# Substitutions in a nanobody against a RelE/ParE family toxin

A leucine in a loop of the target, a type II toxin-antitoxin system RelE/ParE family toxin from an Acidobacteriota bacterium, lay against both the framework and the binding loops of a 114-residue nanobody. Every structure and binding outcome described here was computed, and none was measured.

Target sequence: MSYSLVYLPGAVRDLRKLPEDVAERARRGLERLARDPELGNRLAELLAGFWSYRVGDYRIMYQLRRRELLVLVVMIGHRRAIYERARGPRVSQANLSGSHARPSSPGGAM

Starting nanobody: QVQLVESGGGLVQAGGSLRLSCAASGSISNYLAMGWYRQAPGKQRELVAAITIVGSIKYADSVKGRFTLSRDNAKNTVYLQMNSLKPEDTAVYYCNVGYEDQYWGQGTQVTVSS

Structure prediction before any mutation:
Amino acid sequence: MSYSLVYLPGAVRDLRKLPEDVAERARRGLERLARDPELGNRLAELLAGFWSYRVGDYRIMYQLRRRELLVLVVMIGHRRAIYERARGPRVSQANLSGSHARPSSPGGAM
Amino acid sequence: QVQLVESGGGLVQAGGSLRLSCAASGSISNYLAMGWYRQAPGKQRELVAAITIVGSIKYADSVKGRFTLSRDNAKNTVYLQMNSLKPEDTAVYYCNVGYEDQYWGQGTQVTVSS
Repeated sequence: MSYSLVYLPGAVRDLRKLPEDVAERARRGLERLARDPELGNRLAELLAGFWSYRVGDYRIMYQLRRRELLVLVVMIGHRRAIYERARGPRVSQANLSGSHARPSSPGGAM
Repeated sequence: QVQLVESGGGLVQAGGSLRLSCAASGSISNYLAMGWYRQAPGKQRELVAAITIVGSIKYADSVKGRFTLSRDNAKNTVYLQMNSLKPEDTAVYYCNVGYEDQYWGQGTQVTVSS
């Protein structure tokens, strides 16, 4: 049956900030997720327990709470804009040749 | 790009304590989760502790009861308090934040001597 959509306050604000055409597509995506929440991609490791649903260059991030029949929408954002919000002034870039110590590419350069 | 600044590593005797800090650029609310991984030479990286945007916290079984993860949203910082340290805890500890992709700090060495 259908799942209930529940939103964190930040996700409500995110939805309000979307351009009108994107907001319409996101609302249709949310309706599809309410009927079939496994349409998104399951995230792993640090992000285990979260899912991501693609709407063009935007992502709907959510948790699936099967026992409660809930889709908890935690964040909606443009893939690039989220990186830019996290960047901060100057200390962020420069990257460059240096590789970091290890786990993966630290600067996955742009 | 995301910037993570780790601190607090060092050399400590077994039984001692250390507190690691990780400050993230931008608002912590921009991430689904933040946490710490560690990697000892020749071993696979492992998740040590994580806190999510919804407030849930998880720990590796090997550190439960000894390590405590906390978050200070005003400072965009997470802390890992490590108590009752053992030589087996010796590793490079990496701060990690995630959205769709994961972002790693440069790592801080923790060495626990007998």

Residues are numbered sequentially along each chain, without an antibody numbering scheme. The leucine was target Leu46, which met binder Ala33 in CDR1, Tyr37 in the framework and Asn96 in CDR3. Beside it were target Glu45 and a hydrophobic patch running from Leu47 and Phe50 onto the strand residues Met61, Val74 and Met75. Each step altered the parent sequence, meaning the best design up to that point, and was compared with it.

Step 1. With Leu32Val in CDR1, the binder was predicted to bind the target far more loosely. Leu32 had rested against target Leu47, Phe50 and Met61, whereas the variant could not be placed reliably on the target. Valine is shorter and branches nearer the backbone, so it may have filled this patch poorly in the starting arrangement. The substitution was not kept.

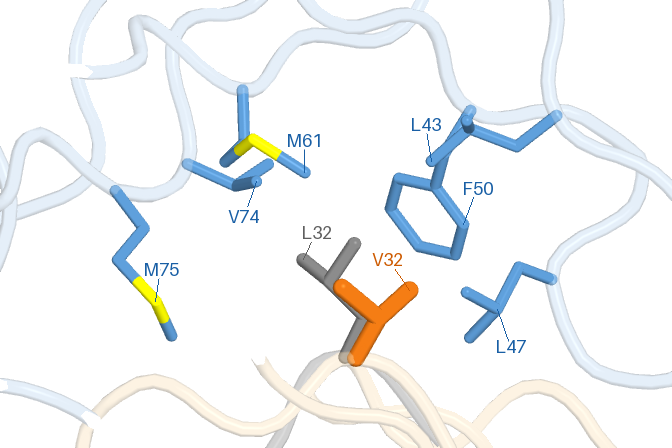
Leu32Val on the earlier pose near target Leu47, Phe50 and Met61, with the old side chain gray, the new one orange and target residues blue. Each close-up shows one of several predicted models, with close polar atoms joined by dashes; the text counts only contacts that most of the models share.

Step 2. For the binder carrying Gly26Ser, Met34Ser and Gly35Leu, predicted association was strongly disfavored relative to the parent sequence. Of these CDR1 residues, Gly26 had made no lasting contact, and the other two had only grazed target Leu46. No dependable complex emerged. Losing a normally buried methionine or crowding Leu46 could have been responsible, but the effects were inseparable, and all three were dropped.

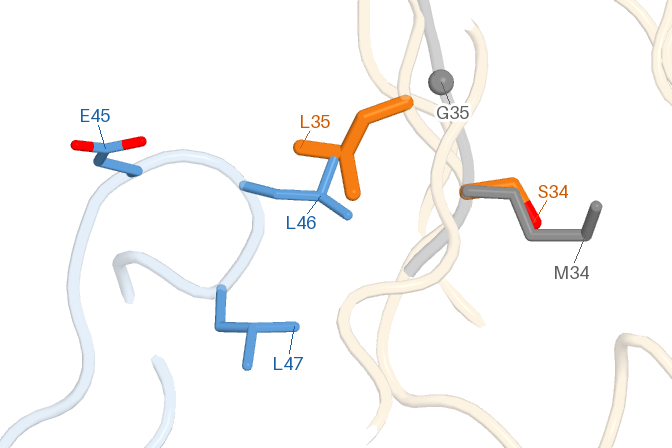
Gly35Leu and Met34Ser on the earlier pose, beside target Glu45, Leu46 and Leu47.

Step 3. Computed against the parent sequence, Ala33Ile in CDR1 with Gly98Tyr and Asp101Tyr in CDR3 was negative for binding. Ala33 had lain against target Leu46, Gly98 had brushed Leu46 and Leu47, and Asp101 had lacked a steady partner. The variant's position was uncertain, perhaps because larger side chains left too little room for the target loop. The set was discarded.

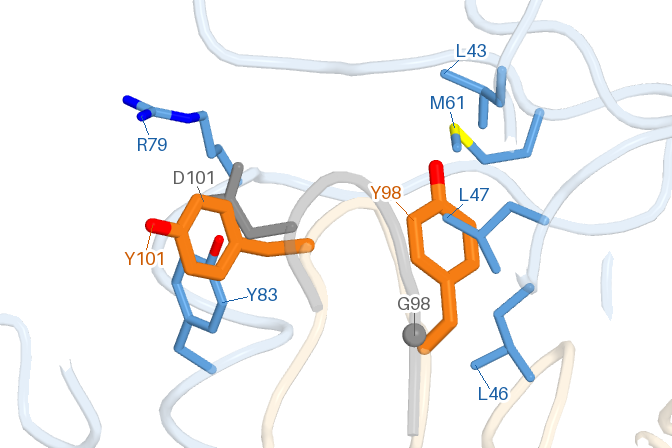
Asp101Tyr and Gly98Tyr on the earlier pose, with target Leu46, Leu47, Arg79 and Tyr83.

Step 4. Ser29Tyr, Leu32Gly and Asp101Ser together were predicted to loosen binding greatly. Neither Ser29 nor Asp101 had held a steady contact, but glycine removed the side chain that had covered target Leu47, Phe50 and Met61. That loss was a plausible, though unisolated, reason why the model found no convincing placement. The parent sequence stood.

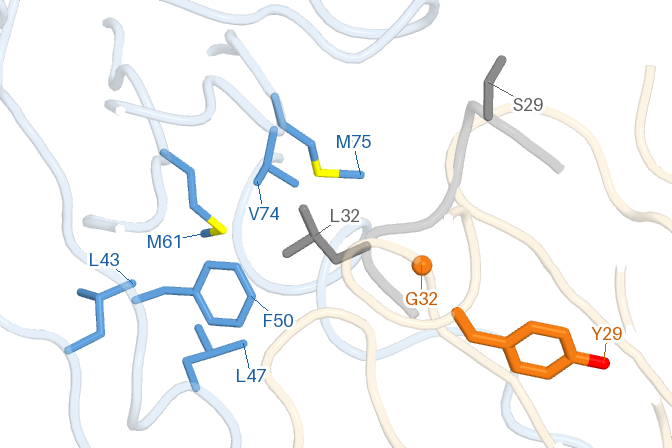
Leu32Gly and Ser29Tyr, with target Leu47, Phe50, Met61 and Met75.

Step 5. For the binder carrying Tyr99Asn in CDR3, predicted association was favored over the parent sequence. Tyrosine had touched target Met61 and Met75; asparagine kept only Met75, and the binder shifted on the target. A lost contact does not explain a gain, although removing the bulky ring may have let the surfaces settle together better. Asn99 was carried forward.

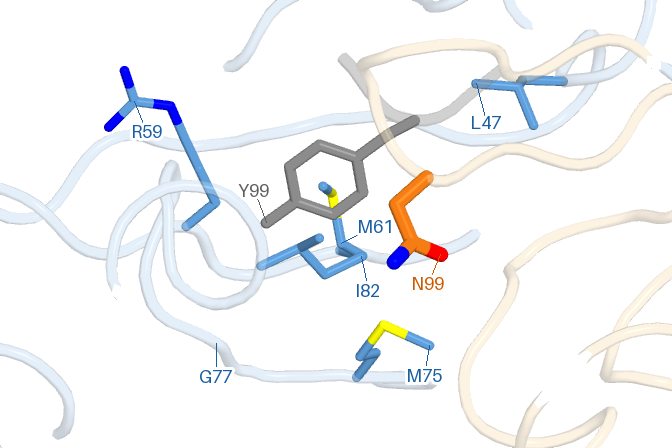
Tyr99Asn near target Arg59, Met61 and Met75.

Step 6. Lys58Arg in CDR2 was computed to be positive for binding. Lysine had only skimmed target Glu45 and Ala48, whereas arginine formed hydrogen bonds to the backbone of Glu45 and Leu46. Its broad guanidinium group is well suited to bridging neighboring carbonyl oxygens. The binder moved, and its Leu32 lost a contact with target Met75, apparently an affordable cost. Arg58 joined the parent sequence.

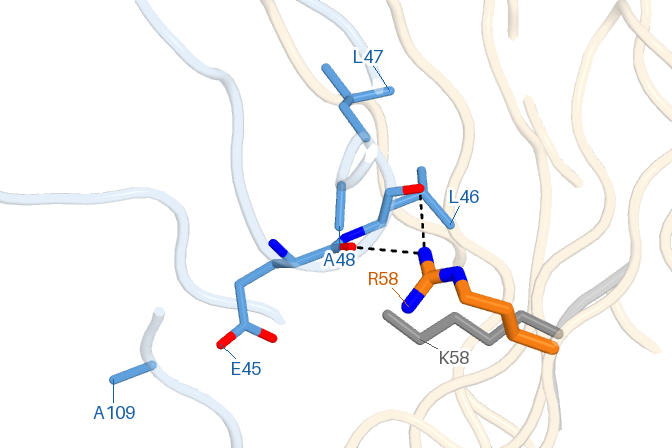
Lys58Arg beside target Glu45, Leu46 and Ala48.

Step 7. With Arg58Ser, the binder was predicted to bind more loosely. Serine, probably too short to reach the target loop, lost the hydrogen bonds to Glu45 and Leu46 and found no steady replacement. Binder Leu32 regained target Met75 as the pose changed, but this did not compensate. Arg58 was retained.

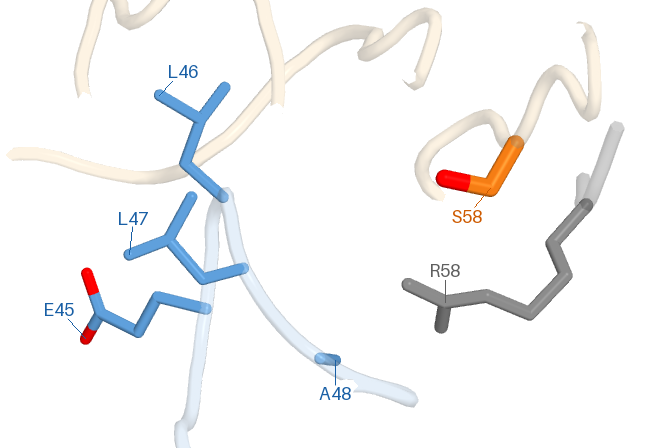
Arg58Ser beside target Glu45, Leu46 and Ala48.

Step 8. Association of the binder carrying Tyr31Asn in CDR1 was predicted to be strongly disfavored, and the variant had no trustworthy placement. Tyr31 had made only a glancing contact with target Met75, too little to explain so large an effect. An influence on the shape of CDR1 was one possibility. The substitution was rejected.

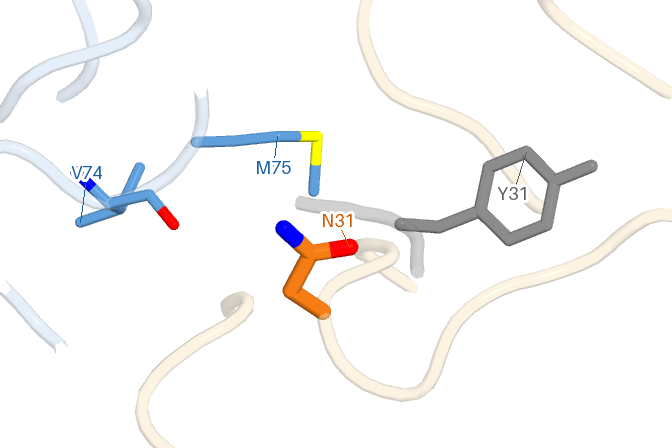
Tyr31Asn on the earlier pose, near target Val74 and Met75.

Step 9. The computed effect of Leu32Trp, Ile53Val and Glu100Gln was strongly negative for binding. In the parent sequence, Leu32 met target Leu47, Phe50, Met61 and Val74, while Ile53 in CDR2 met Phe50 and Val74. Glu100 in CDR3 lay against target Leu43 and Met61, hydrogen-bonded to Ser52 and formed a salt bridge with Arg59. The variant could not be positioned with confidence. Added bulk, shortened reach or lost charge might each have contributed, and none of the substitutions was kept.

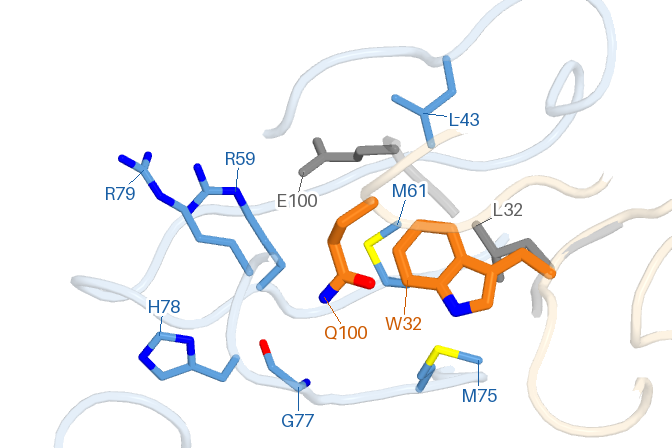
Leu32Trp and Glu100Gln on the earlier pose, with target Leu43, Arg59, Met61 and Met75.

Step 10. With Asn96Leu in CDR3, the binder was predicted to bind about as tightly as the parent sequence. Both side chains lay against target Leu46. Leucine should suit that partner, but the binder shifted and its Tyr37 stopped pressing against Leu46, which may have cancelled any benefit. Asn96 stayed.

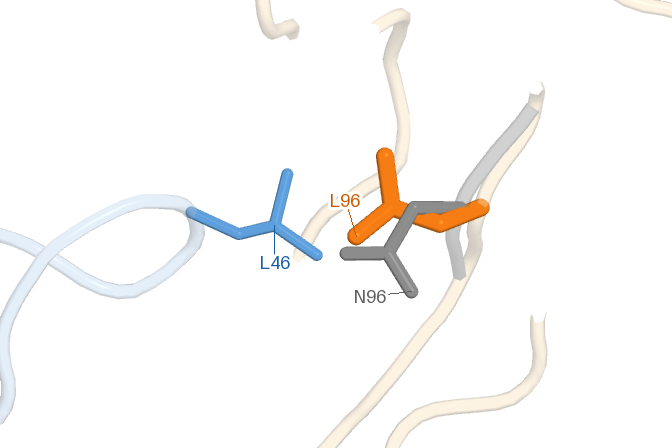
Asn96Leu against target Leu46, with the old binder laid onto the new pose.

Step 11. For the binder carrying Leu32Val, Asn99Gly and Glu100Ile, predicted association was strongly favored over the parent sequence. In a shifted pose, Val32 kept target Leu47, Phe50 and Met61 and exchanged Val74 for Met75. Gly99 gave up the asparagine's contact with Met75 and only brushed Leu47 and Met61. Ile100 surrendered the glutamate's salt bridge and hydrogen bond, lying instead against target Arg59, Met61, Met75, Gly77 and Arg79. Elsewhere, binder Ile53 reached target Leu8, and binder Asp101 hydrogen-bonded to the backbone of Arg80.

A flexible glycine may have helped CDR3 seat the isoleucine on the hydrophobic patch, although this step could not apportion credit. Leu32Val had fared very poorly alone in step 1, so its effect evidently depended on the surrounding sequence. All three substitutions were carried forward.

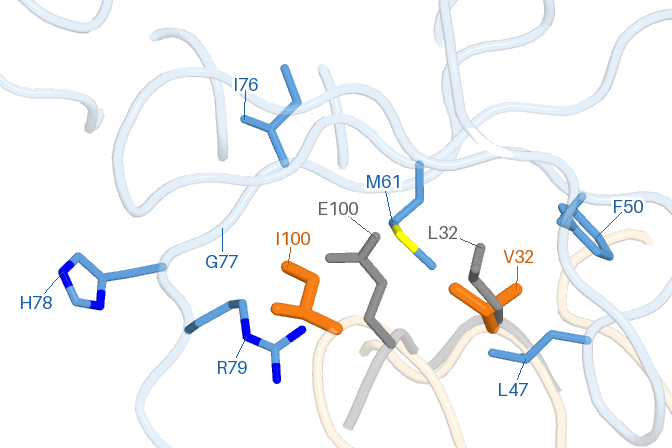
Glu100Ile and Leu32Val with target Leu47, Phe50, Met61, Gly77 and Arg79, the old binder laid onto the new pose.

Step 12. Computed against the new parent sequence, Tyr31Lys was flat for binding. The pose moved, but lysine grazed target Met75 much as tyrosine had. An aromatic ring was therefore not essential here. The contrast with asparagine in step 8 could reflect either lysine's longer aliphatic chain or the changed parent sequence. Tyr31 remained.

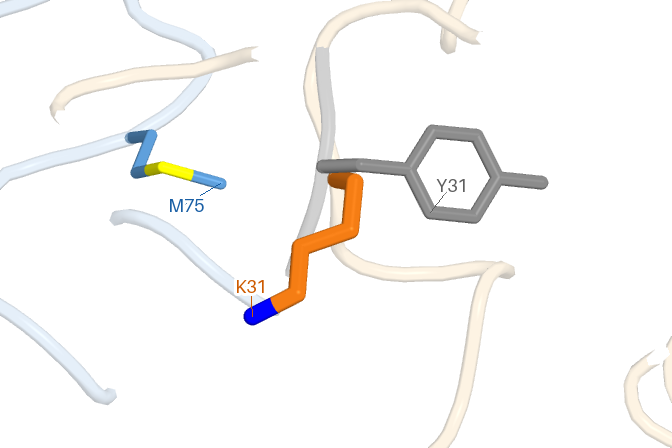
Tyr31Lys near target Met75.

Step 13. With Ile100Glu, the binder was predicted to bind more loosely. The restored glutamate touched target Gly77 and His78 and made hydrogen bonds involving backbone atoms with Arg59 and His78, but did not recover its salt bridge. Contact with Met61, Met75 and Arg79 was lost, while binder Val32 gained Val74 in the altered pose. This single reversal suggested that hydrophobic contact at position 100 had contributed to the gain in step 11. Ile100 was retained.

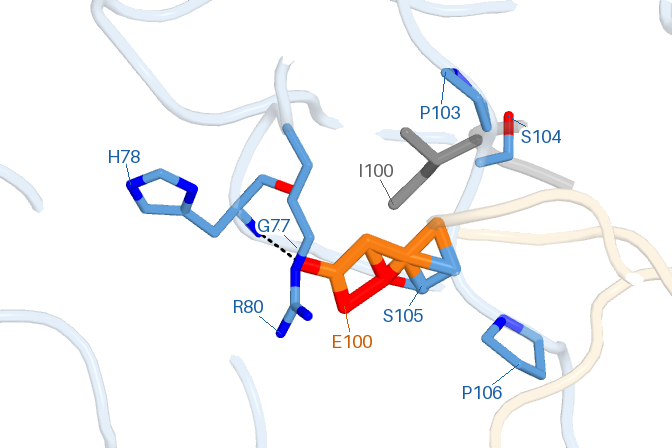
Ile100Glu near target Gly77, His78 and Arg80.

Step 14. For the binder carrying Arg58Lys, predicted association was disfavored. The binder shifted, and lysine kept the hydrogen bond to the backbone of target Glu45 but lost that to Leu46. Since the charge was unchanged, arginine's advantage over both lysine and serine probably lay in its reach and ability to span the two residues. Arg58 was kept.

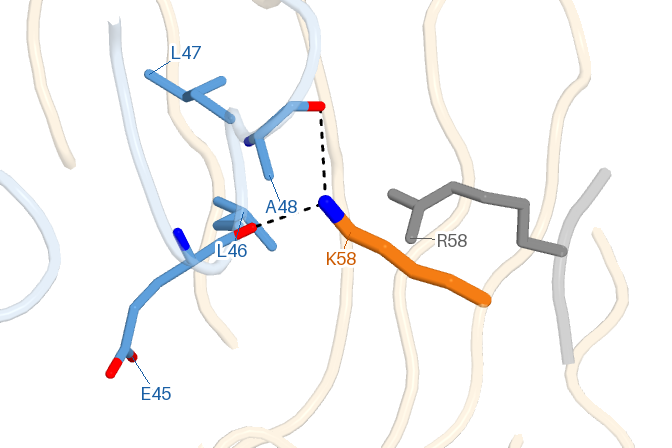
Arg58Lys beside target Glu45 and Leu46.

Step 15. Asn96Asp was computed to be negative for binding. Aspartate still lay against target Leu46 in a shifted pose, so the contact alone did not explain the decline. Neutral asparagine and leucine had performed alike, which suggested a penalty for placing a charge against this hydrophobic side chain. The substitution was discarded.

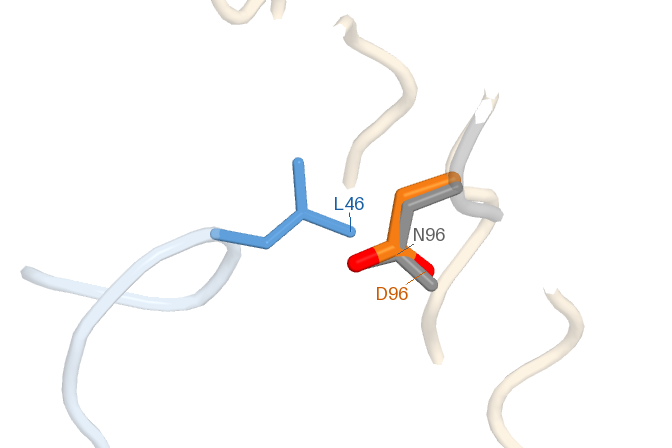
Asn96Asp against target Leu46, with the old binder laid onto the new pose.

Step 16. With Asn30Leu in CDR1, predicted binding was about as tight as before. Asparagine had lightly touched target Asp14 and Met75, and leucine brushed only Met75. Binder Val32 picked up target Val74 as the pose adjusted. Position 30 seemed too peripheral for added hydrophobicity to matter, and the parent sequence was unchanged.

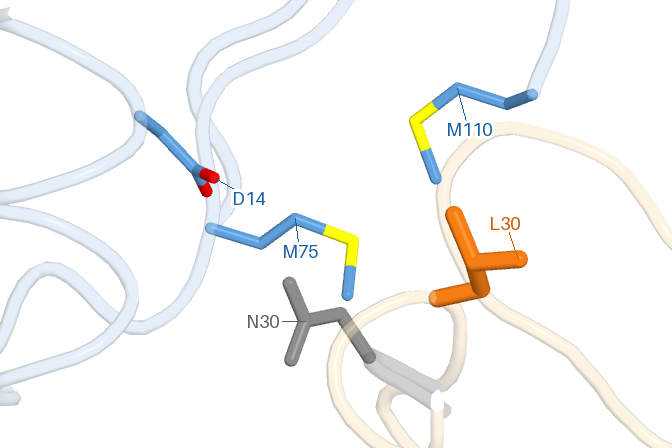
Asn30Leu near target Asp14 and Met75.

Step 17. For the binder carrying Gly35Met, Val54His and Asn96Leu, predicted association was strongly disfavored, and no reliable complex was obtained. Gly35 had grazed target Leu46, Asn96 had rested against it, and Val54 in CDR2 had skimmed Phe50, Gln63, Arg65, Leu72 and Val74. Asn96Leu had been tolerated in an earlier parent sequence, so crowding at position 35 or 54 seemed likelier, though unproven. All three were dropped.

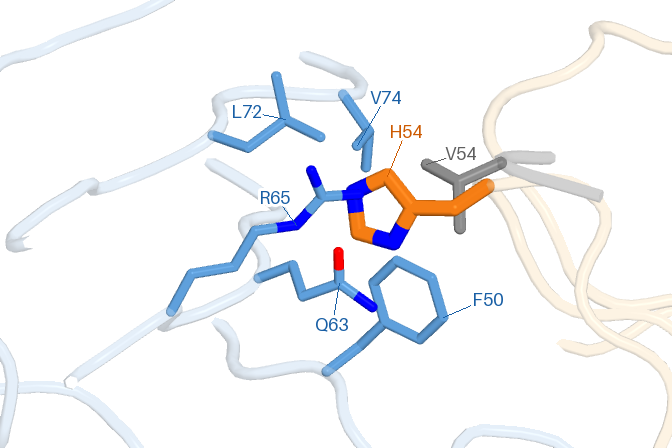
Val54His on the earlier pose, with target Phe50, Gln63, Arg65, Leu72 and Val74.

Step 18. Computed against the parent sequence, Asn30Tyr was flat for binding. Where asparagine had made only light contacts, tyrosine lay against target Gly10, Asp14 and Met75 and hydrogen-bonded to Asp14 and the backbone of Gly10. The pose shifted, and binder Val32 again gained target Val74. These additions brought no predicted benefit, perhaps because hydrogen bonds at an exposed rim largely replace bonds to water. Asn30 stayed.

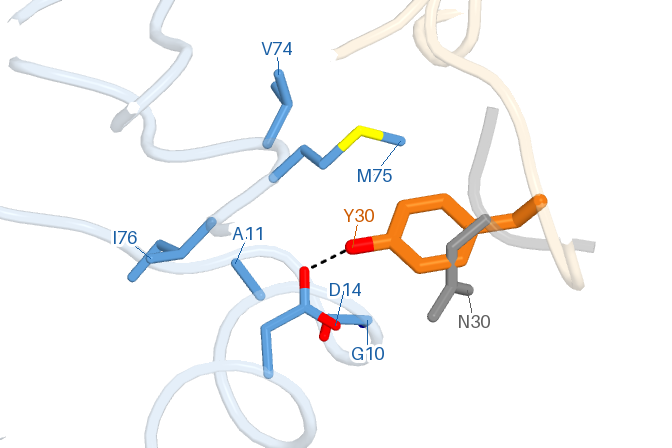
Asn30Tyr with target Gly10, Asp14 and Met75.

The best design overall was that of step 11, which differed from the start by Leu32Val, Lys58Arg, Tyr99Gly and Glu100Ile. It was predicted to bind far better than the starting nanobody, with a confidently modelled interface.

Final nanobody: QVQLVESGGGLVQAGGSLRLSCAASGSISNYVAMGWYRQAPGKQRELVAAITIVGSIRYADSVKGRFTLSRDNAKNTVYLQMNSLKPEDTAVYYCNVGGIDQYWGQGTQVTVSS

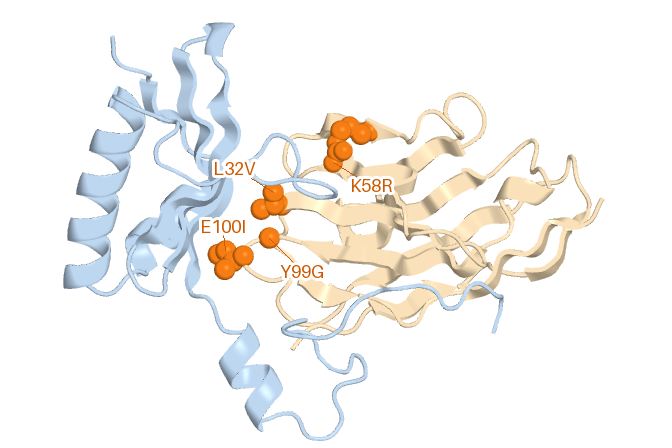
The final complex, with the target pale blue, the binder pale orange and side chains that differ from the start as orange spheres.

The predictions favored a binder that enclosed target Leu46 and covered the adjoining hydrophobic patch. Binder Ala33, Tyr37, Leu47 and Asn96 surrounded that leucine, with Tyr37 also hydrogen-bonding to its backbone and to target Glu45. Position 58 was best served by arginine, which bridged the backbone of target Glu45 and Leu46, and position 96 by an uncharged side chain.

On the patch, the favored arrangement combined valine at binder position 32, glycine at 99 and isoleucine at 100, with the two branched side chains sharing target Met61 and Met75. Binder Thr52 and Ile53 covered target Phe50, and Asp101 held the backbone of target Arg80. The substitutions tried at position 30 offered no advantage.

The predictions argued against lysine or serine at 58, aspartate at 96, a return to glutamate at 100, asparagine at 31, and shortening residue 32 on its own in the starting sequence. Every variant that enlarged Ala33, Gly35 or Gly98 also fared worse, though always alongside other substitutions, so the models tentatively favored keeping these neighbors of target Leu46 small.